Designing a minibinder for a thioredoxin-like protein

The target is a thioredoxin-like fold domain-containing protein from Alphaproteobacteria, possibly one domain of a longer chain. Its binding site spans loops and helices, combining nonpolar side chains, exposed backbone and a few charged groups.

Target sequence: MAAKRTIEIFSTGCDVCAELVAQVRQAACDSCEVSVHAMQDADVAARAKALSIRALPAVVIDGTLADCCTGRGVDLAVLRNLGLGRA

Starting binder, 86 residues: SSAERRAVARRIERLFERVAPRLAEKYGESVRRSLERMLRRIFEKGSIEEMRRFEELLEELLRNGSEELFRQLQLHAYMAGAERRQ

Here is the predicted structure of the unmutated complex.
């Protein structure tokens, strides 16, 4: 039995971030819990610092910062290798 | 100081006027809107030190418009003032 995966997306609310959120949600399955954190919130900024996030937008899967997000978007293959939406 | 902060802000505004059109032409108008949000945030929340760092990153972005630098600049703007208020 697979445990639920926690997927956290750190977003500024811009169009690029909204597209990334949509792509991740589309790839997610019933065992994925997707949370979107708005960086405008000070508590979210503190969490991003604790997770050693170095660029935005960012995706964290089960506490592990995914090396998914270079330049123009998200590499879904990287996220799938970390457990996103495995079927 | 107030004078020092104003000087840094003016330099940032001048850089923005040069960077924004180049990046918008290359990557689309959403990039301009993102840069505008970043400026607003750093001017409202940033310490002088955070503003100087933003200036440095923006200068690098003007010379080398890599998308990775843009994403790092975005993080810096949104982390400004998270630990304290000016």
């Amino acid at each position: 039995m697979a445990a639920k995966r926690t997927i956290e997306i750190f977003s500024t609310g811009c169009d690029v971030c909204a597209e990334l959120v949509a792509q991740v949600r589309q790839a997610a399955c019933d065992s994925c819990e997707v949370s979107v954190h708005a960086m405008q919130d000070a508590d979210v900024a503190a969490r991003a610092k604790a997770l050693s996030i170095r660029a935005l937008p960012a995706v964290v899967i089960d506490g592990t910062l995914a090396d998914c997000c270079t330049g123009r978007g998200v590499d879904l293959a990287v996220l799938r290798n970390l457990g996103l939406g495995r079927a | 100081s107030s004078a020092e902060r104003r000087a840094v802000a003016r330099r940032i505004e001048r850089l923005f006027e040069r960077v924004a059109p180049r990046l918008a032409e290359k990557y689309g108008e959403s990039v301009r809107r993102s840069l505008e949000r970043m400026l607003r945030r750093i001017f409202e929340k940033g310490s002088i030190e955070e503003m100087r760092r933003f200036e440095e990153l923006l200068e690098e972005l003007l010379r080398n418009g890599s998308e990775e630098l843009f994403r790092q600049l975005q993080l810096h703007a949104y982390m400004a003032g998270a630990e304290r208020r000016q």

Initially, the binder's fourth helix makes most of the contacts, while its second helix reaches target Asp15. All structures and binding outcomes here are computed, and none has been tested experimentally. Each variant is made from and compared with the reference, the best design so far.

What is the expected binding outcome of Leu15 to Val?

Prediction: Probably unchanged binding. Neither side chain at this position in the binder's first helix makes steady contact with the target. The reference keeps Leu15.

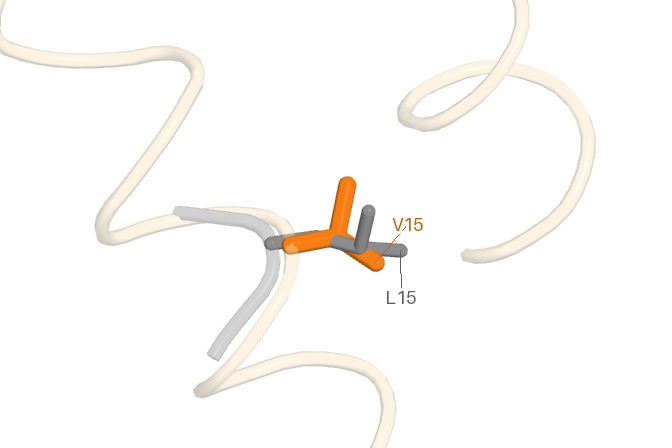
Leu15 to Val, with the old side chain gray and the new one orange; target residues, blue in close-ups, are too distant to appear here. These views use one predicted model apiece and draw its polar contacts as dashes; a bond that most other predictions lack is treated as absent in the text.

How would you characterise the impact of Arg41 to Lys on the bound state?

Prediction: It is greatly destabilised. Arg41, in the second helix, only grazes target Met39 and Gln40, yet with lysine the binder cannot be placed reliably. Positive charge alone appears insufficient here, and Arg41 stays.

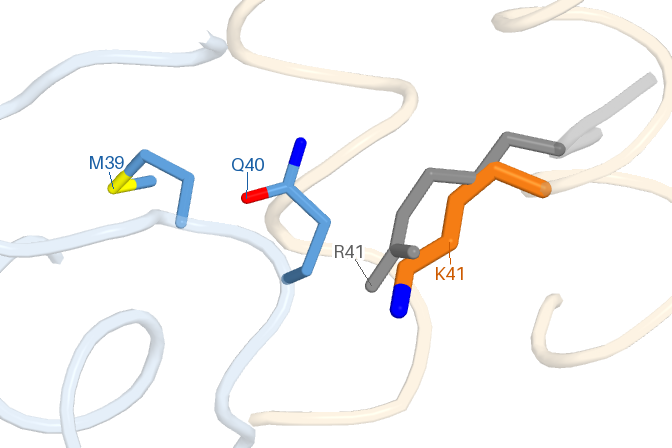
Arg41 to Lys, beside target Met39 and Gln40.

Does the Gln74 to Met variant bind the target less well than the reference?

Prediction: Yes, far less well. Gln74, in the fourth helix, rests against target Thr12 and Leu56 and hydrogen bonds to the latter's backbone. Methionine cannot replace that bond, which may be why this variant has no dependable bound arrangement. Gln74 stays.

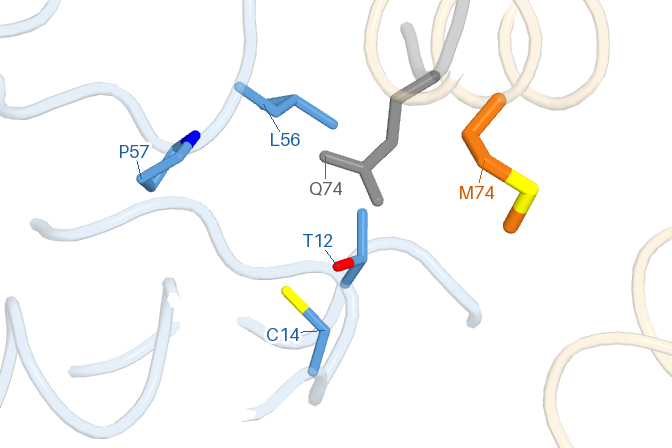
Gln74 to Met, with target Thr12, Cys14, Leu56 and Pro57.

Is binding lost with Leu75 to Phe?

Prediction: No, it improves. Both side chains reach from the fourth helix to target Ile53, Arg54, Ala55 and Leu56. The larger ring may cover this loop more fully, although binder Gln74 loses its packing against target Leu56. Phe75 enters the reference.

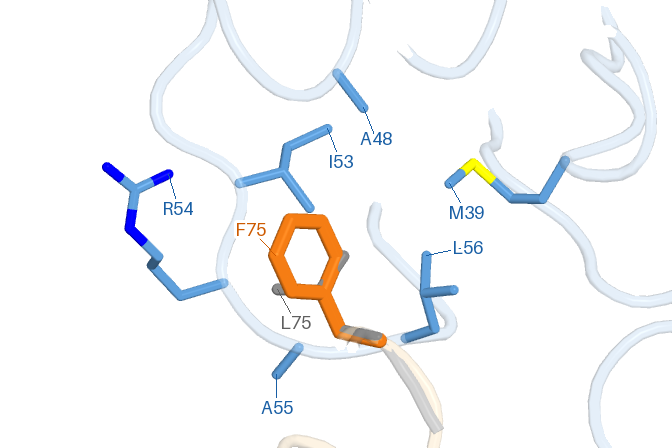
Leu75 to Phe, with target Met39, Ala48 and Ile53 through Leu56.

What happens to binding in the Ser34 to Asp variant?

Prediction: It likely goes up. This second-helix position only brushes target Cys14 before and after, but binder Arg71 gains a hydrogen bond to the backbone of target Leu56. The benefit may therefore be indirect. Asp34 is carried forward.

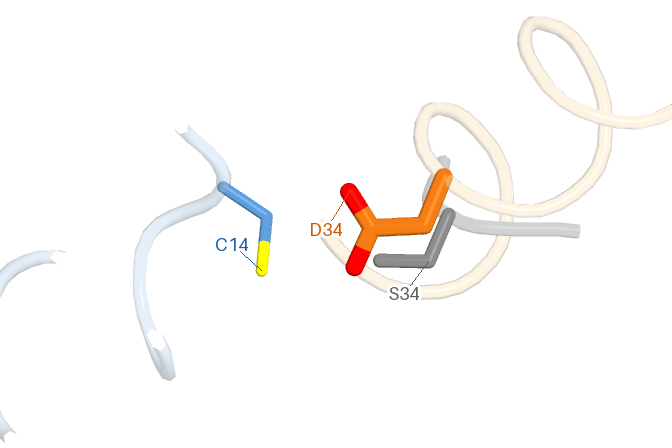
Ser34 to Asp, beside target Cys14.

What is the expected binding outcome of Asp34 to Leu?

Prediction: Probably diminished binding. Leucine sits more closely against target Cys14, and binder Ser30 gains a hydrogen bond to target Asp15, but binder Gln74 loses contact with target Thr12. Nonpolar bulk here may disturb the neighbouring fit. Asp34 stays.

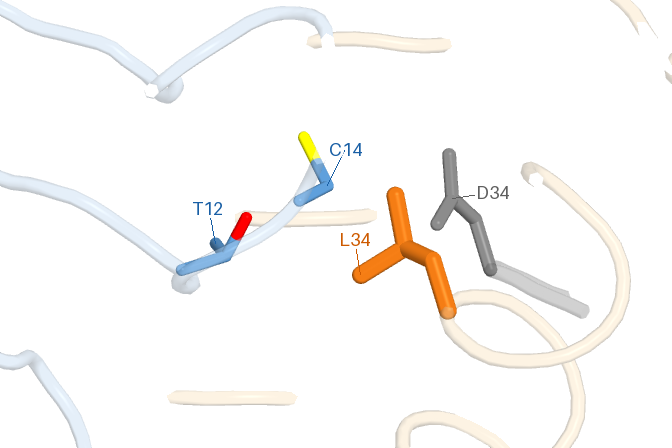
Asp34 to Leu, with target Thr12 and Cys14.

How does Arg41 to Ser affect the bound state?

Prediction: It is greatly destabilised. Serine loses the light contacts with target Met39 and Gln40. Binder Tyr27, Val31 and Met79 now meet target Val16, Cys14 and Lys49, respectively, while binder Gln74 leaves target Thr12. This suggests that the binder settles differently without a large side chain here. The mutation is dropped.

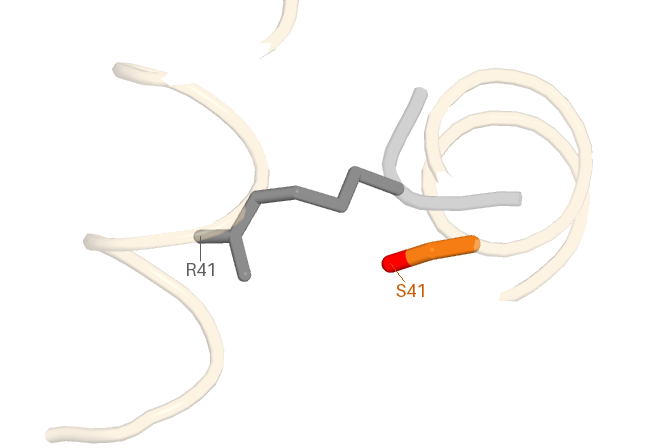
Arg41 to Ser, with the old binder overlaid on the new pose and no target residue near enough to draw.

Does the Arg71 to Ser variant bind less well than the reference?

Prediction: Yes, less well. From the fourth helix, Arg71 lies against target Ala55, Leu56 and Cys69 and hydrogen bonds to the target backbone at Leu56, Pro57 and Cys69. Serine keeps only the bonds to Leu56, probably lacking the reach for the rest. A new hydrogen bond from binder Gln74 to target Thr12 does not compensate, and Arg71 stays.

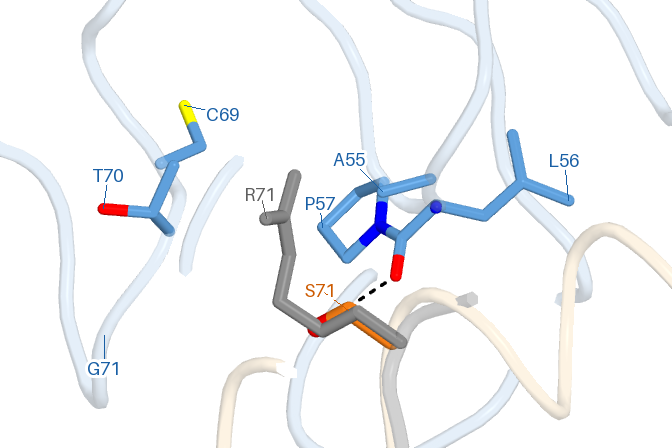
Arg71 to Ser, with target Ala55 through Pro57 and Cys69 through Gly71.

Is binding lost with Glu67 to Gln?

Prediction: No, it is preserved. This fourth-helix residue still leans on target Arg72, but loses its hydrogen bond to that residue's backbone and its contact with target Gly71. The negative charge seems dispensable. The reference is unchanged.

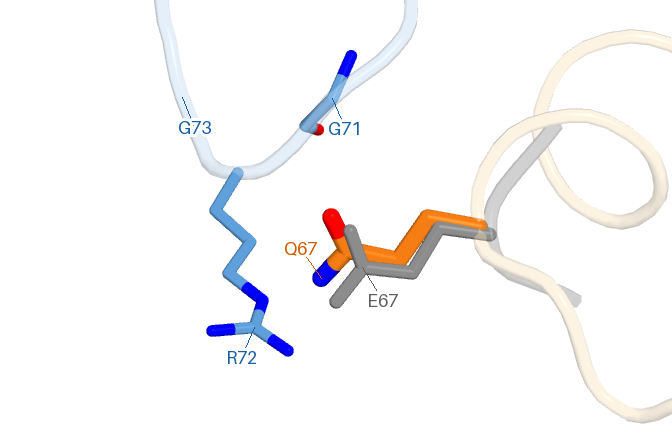
Glu67 to Gln, with target Gly71, Arg72 and Gly73.

What happens to binding when Gln72 to Arg, Gln74 to His and Phe75 to Tyr are combined?

Prediction: It likely stays put. Along the fourth helix, position 72 still only skims target Arg54 and Ala55. His74 adds a hydrogen bond to target Thr12 and packing against target Cys14 and Leu56. Tyr75 keeps the ring's contacts and hydrogen bonds to the backbone of target Ile53.

Elsewhere, the binder gains contacts with target Asp15 and Arg72, but its Arg71 loses a hydrogen bond to target Leu56 and its Tyr78 leaves target Met39. Gains and losses may cancel, though the individual effects cannot be separated. None of these mutations is kept.

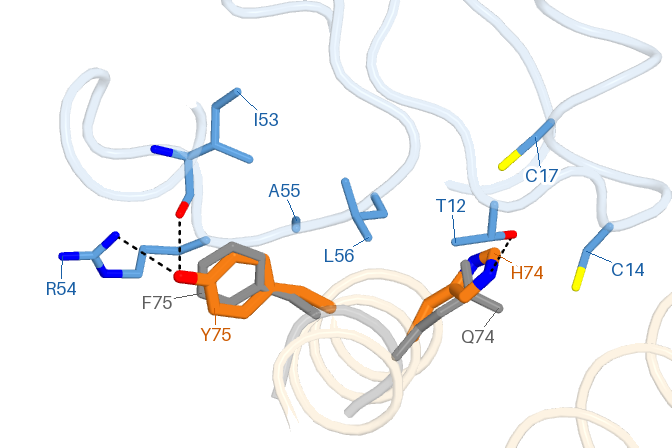
Phe75 to Tyr and Gln74 to His, with target Thr12, Cys14, Cys17 and Ile53 through Leu56.

What is the expected binding outcome of Tyr78 to His?

Prediction: Probably diminished binding. Tyr78, in the fourth helix, covers target Thr12, Met39 and Gln40. Histidine trades target Gln40 for Leu56, and binder Met79 picks up target Lys49. The smaller, more polar ring may fill this surface less well. Tyr78 stays.

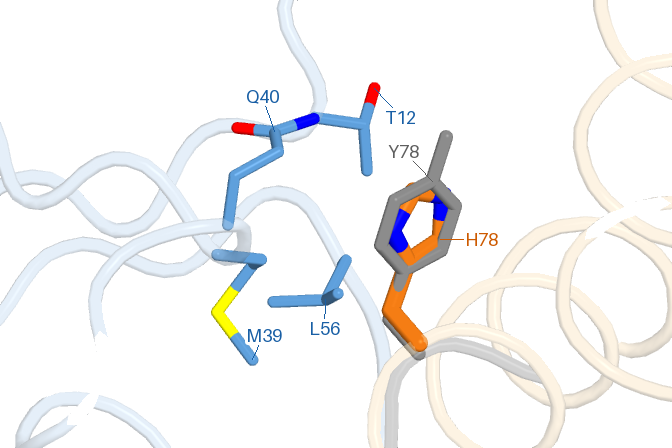
Tyr78 to His, with target Thr12, Met39, Gln40 and Leu56.

How would you characterise the impact of Arg41 to Phe on the bound state?

Prediction: It is stabilised. Phenylalanine turns a glancing contact with target Gln40 into close packing. Binder Phe75 and Met79 both gain contact with target Met39, and Met79 also meets target Lys49. Since lysine and serine fare poorly, the position may favor a broad, flat group, which arginine and phenylalanine share. Phe41 joins the reference.

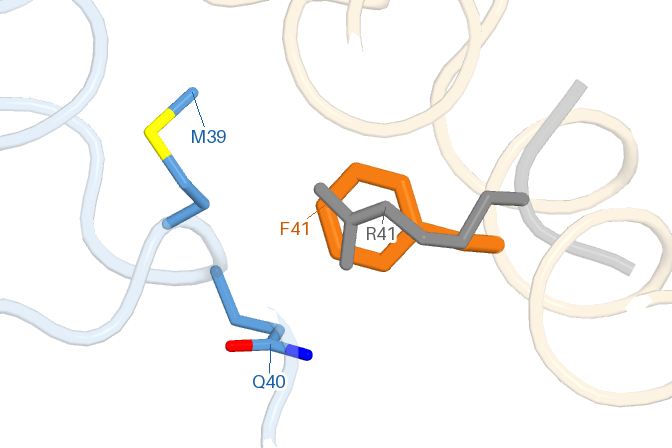
Arg41 to Phe, beside target Met39 and Gln40.

Does the Arg85 to Val variant bind less well than the reference?

Prediction: Yes, far less well. In the binder's terminal loop, valine still touches target Ala42 but cannot make arginine's hydrogen bond to the backbone of target Gln40. Binder Phe75 and Met79 also lose target Met39, suggesting that the bond helps hold this end in place. Arg85 stays.

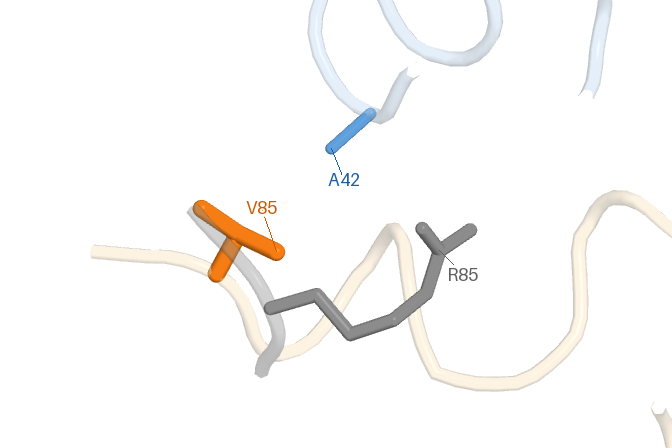
Arg85 to Val near target Ala42, with the old binder overlaid on the new pose.

Is binding lost with Glu68 to Tyr?

Prediction: Yes, binding declines. Tyrosine presses from the fourth helix against target Ala55 and Thr70, which glutamate hardly reaches. The binder also gains contacts with target Thr12, Cys14 and Asp15. However, its Arg71 loses packing against target Ala55 and Cys69 and a hydrogen bond to target Pro57. The ring may crowd a more valuable neighbour, and Glu68 stays.

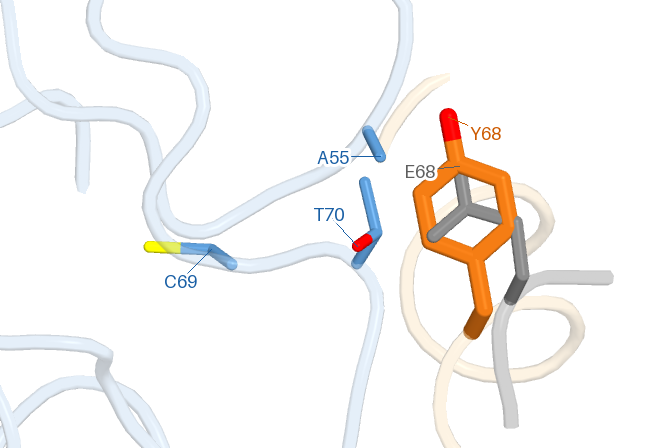
Glu68 to Tyr, with target Ala55, Cys69 and Thr70.

What happens to binding in the Arg71 to Leu variant?

Prediction: It likely goes down. Leucine settles against target Val16, Pro57 and Gly71, but all of this position's hydrogen bonds disappear. Among other shifts, binder Gln74 loses its bond to target Leu56. Together with the serine result, this suggests that the target's exposed backbone needs a long hydrogen bond donor. Arg71 stays.

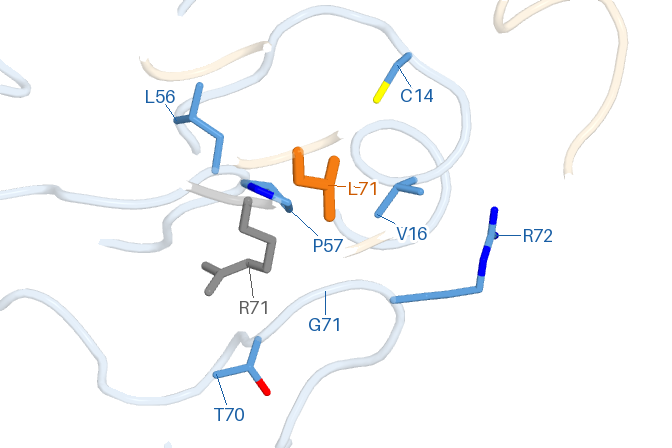
Arg71 to Leu, with target residues including Val16, Leu56, Pro57 and Gly71.

What is the expected binding outcome of combining Val31 to Leu, Glu67 to Met and Gln74 to Met?

Prediction: Probably improved binding. In the second helix, Leu31 exchanges a faint contact with target Arg72 for packing against target Val16. Met67 remains against target Gly71 and Arg72 without glutamate's hydrogen bond. Met74 gives up the bond to the target backbone but nestles against target Thr12, Cys14 and Leu56. Binder Ser30 and Arg33 gain contacts with target Asp15, while a few other contacts lapse.

A better nonpolar fit may explain the gain, but no single mutation can be credited. Met74 alone is strongly unfavorable in the starting design, so its effect appears to depend on the surrounding sequence. All three mutations are carried forward.

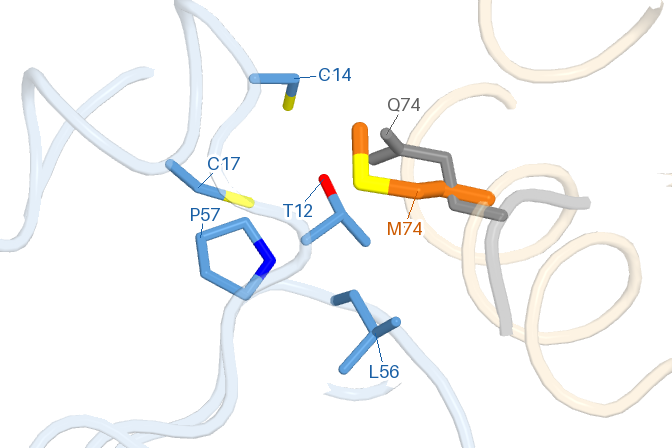
Gln74 to Met, with target Thr12, Cys14, Cys17, Leu56 and Pro57.

How does Glu68 to Arg affect the bound state?

Prediction: It is essentially unaltered. Both side chains merely graze target Thr70. This position seems to accept a flexible side chain of either charge more readily than tyrosine's ring. The reference keeps Glu68.

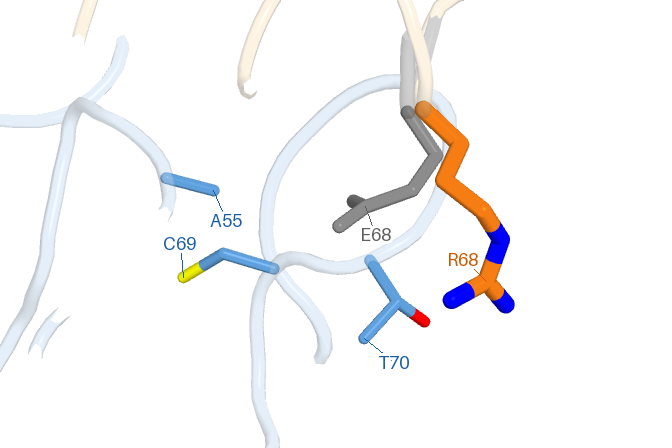
Glu68 to Arg, with target Ala55, Cys69 and Thr70.

Does the Ser30 to Lys variant bind less well than the reference?

Prediction: No, about as well. In the second helix, lysine maintains contact with target Asp15 and replaces a hydrogen bond to target Arg72 with a salt bridge to target Glu19. The exchange appears even, and Ser30 stays.

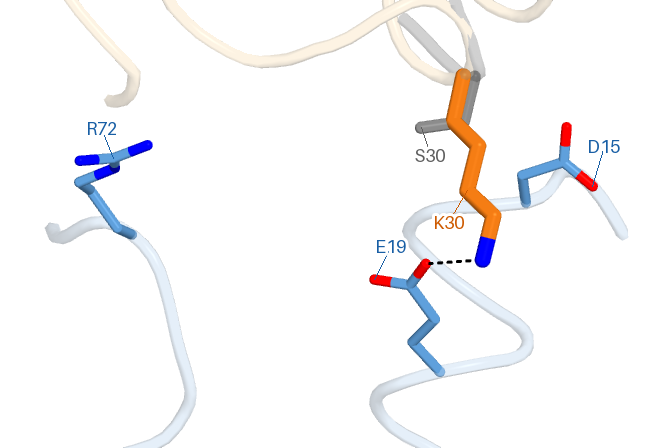
Ser30 to Lys, with target Asp15, Glu19 and Arg72.

Is binding lost with Gln86 to Asn?

Prediction: No, it is preserved. The binder's C-terminal residue brushes target Ala42 and Ala46 before, and Ala42 and Asp43 after. Such slight contacts probably contribute little. Gln86 stays.

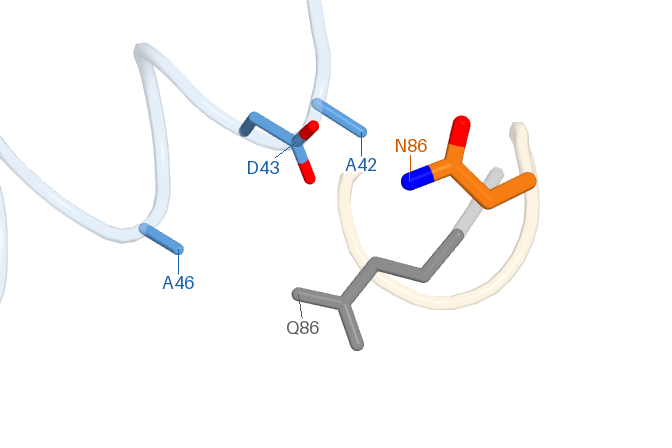
Gln86 to Asn, with target Ala42, Asp43 and Ala46.

The best design overall carries Val31 to Leu, Ser34 to Asp, Arg41 to Phe, Glu67 to Met, Gln74 to Met and Leu75 to Phe. It is predicted to bind far better than the start, with a confidently modelled interface.

Final sequence: SSAERRAVARRIERLFERVAPRLAEKYGESLRRDLERMLRFIFEKGSIEEMRRFEELLEELLRNGSMELFRQLMFHAYMAGAERRQ

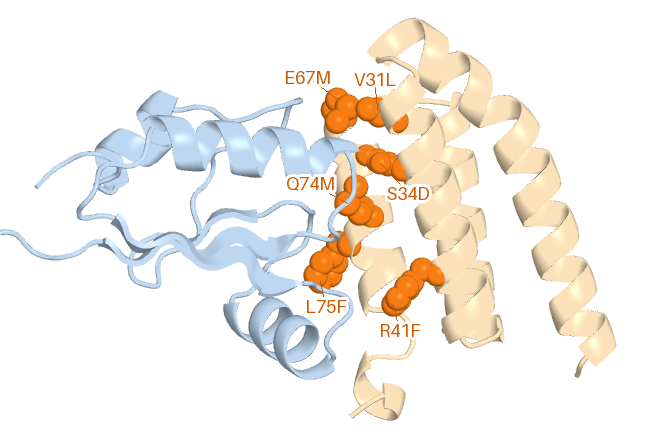
The final complex, with the target pale blue, the binder pale orange and side chains that differ from the start as orange spheres.

What does this target want from a binder?

The predictions favor hydrogen bonds to exposed target backbone, supported by aromatic packing. Binder Arg71 bonds to target Leu56, Pro57 and Cys69, and binder Arg85 to target Gln40. Large rings suit three binder positions: Phe75 over the target loop from Ile53 to Leu56, Tyr78 against target Thr12 and Gln40, and Phe41 beside target Gln40.

The nonpolar binder residues Leu31, Met67 and Met74 are favored as a set. Aspartate is preferred at binder position 34. In the final model it hydrogen bonds to the backbone of target Asp15 and Val16, despite lying near Asp15's like charge, while binder Arg33 and Arg37 form salt bridges with that target aspartate.

The predictions argue against serine or leucine at binder position 71, valine at 85, lysine or serine at 41, histidine at 78, leucine at 34, tyrosine at 68, and Met74 alone in the starting design. They also suggest judging any added contact by what it costs the neighbouring residues.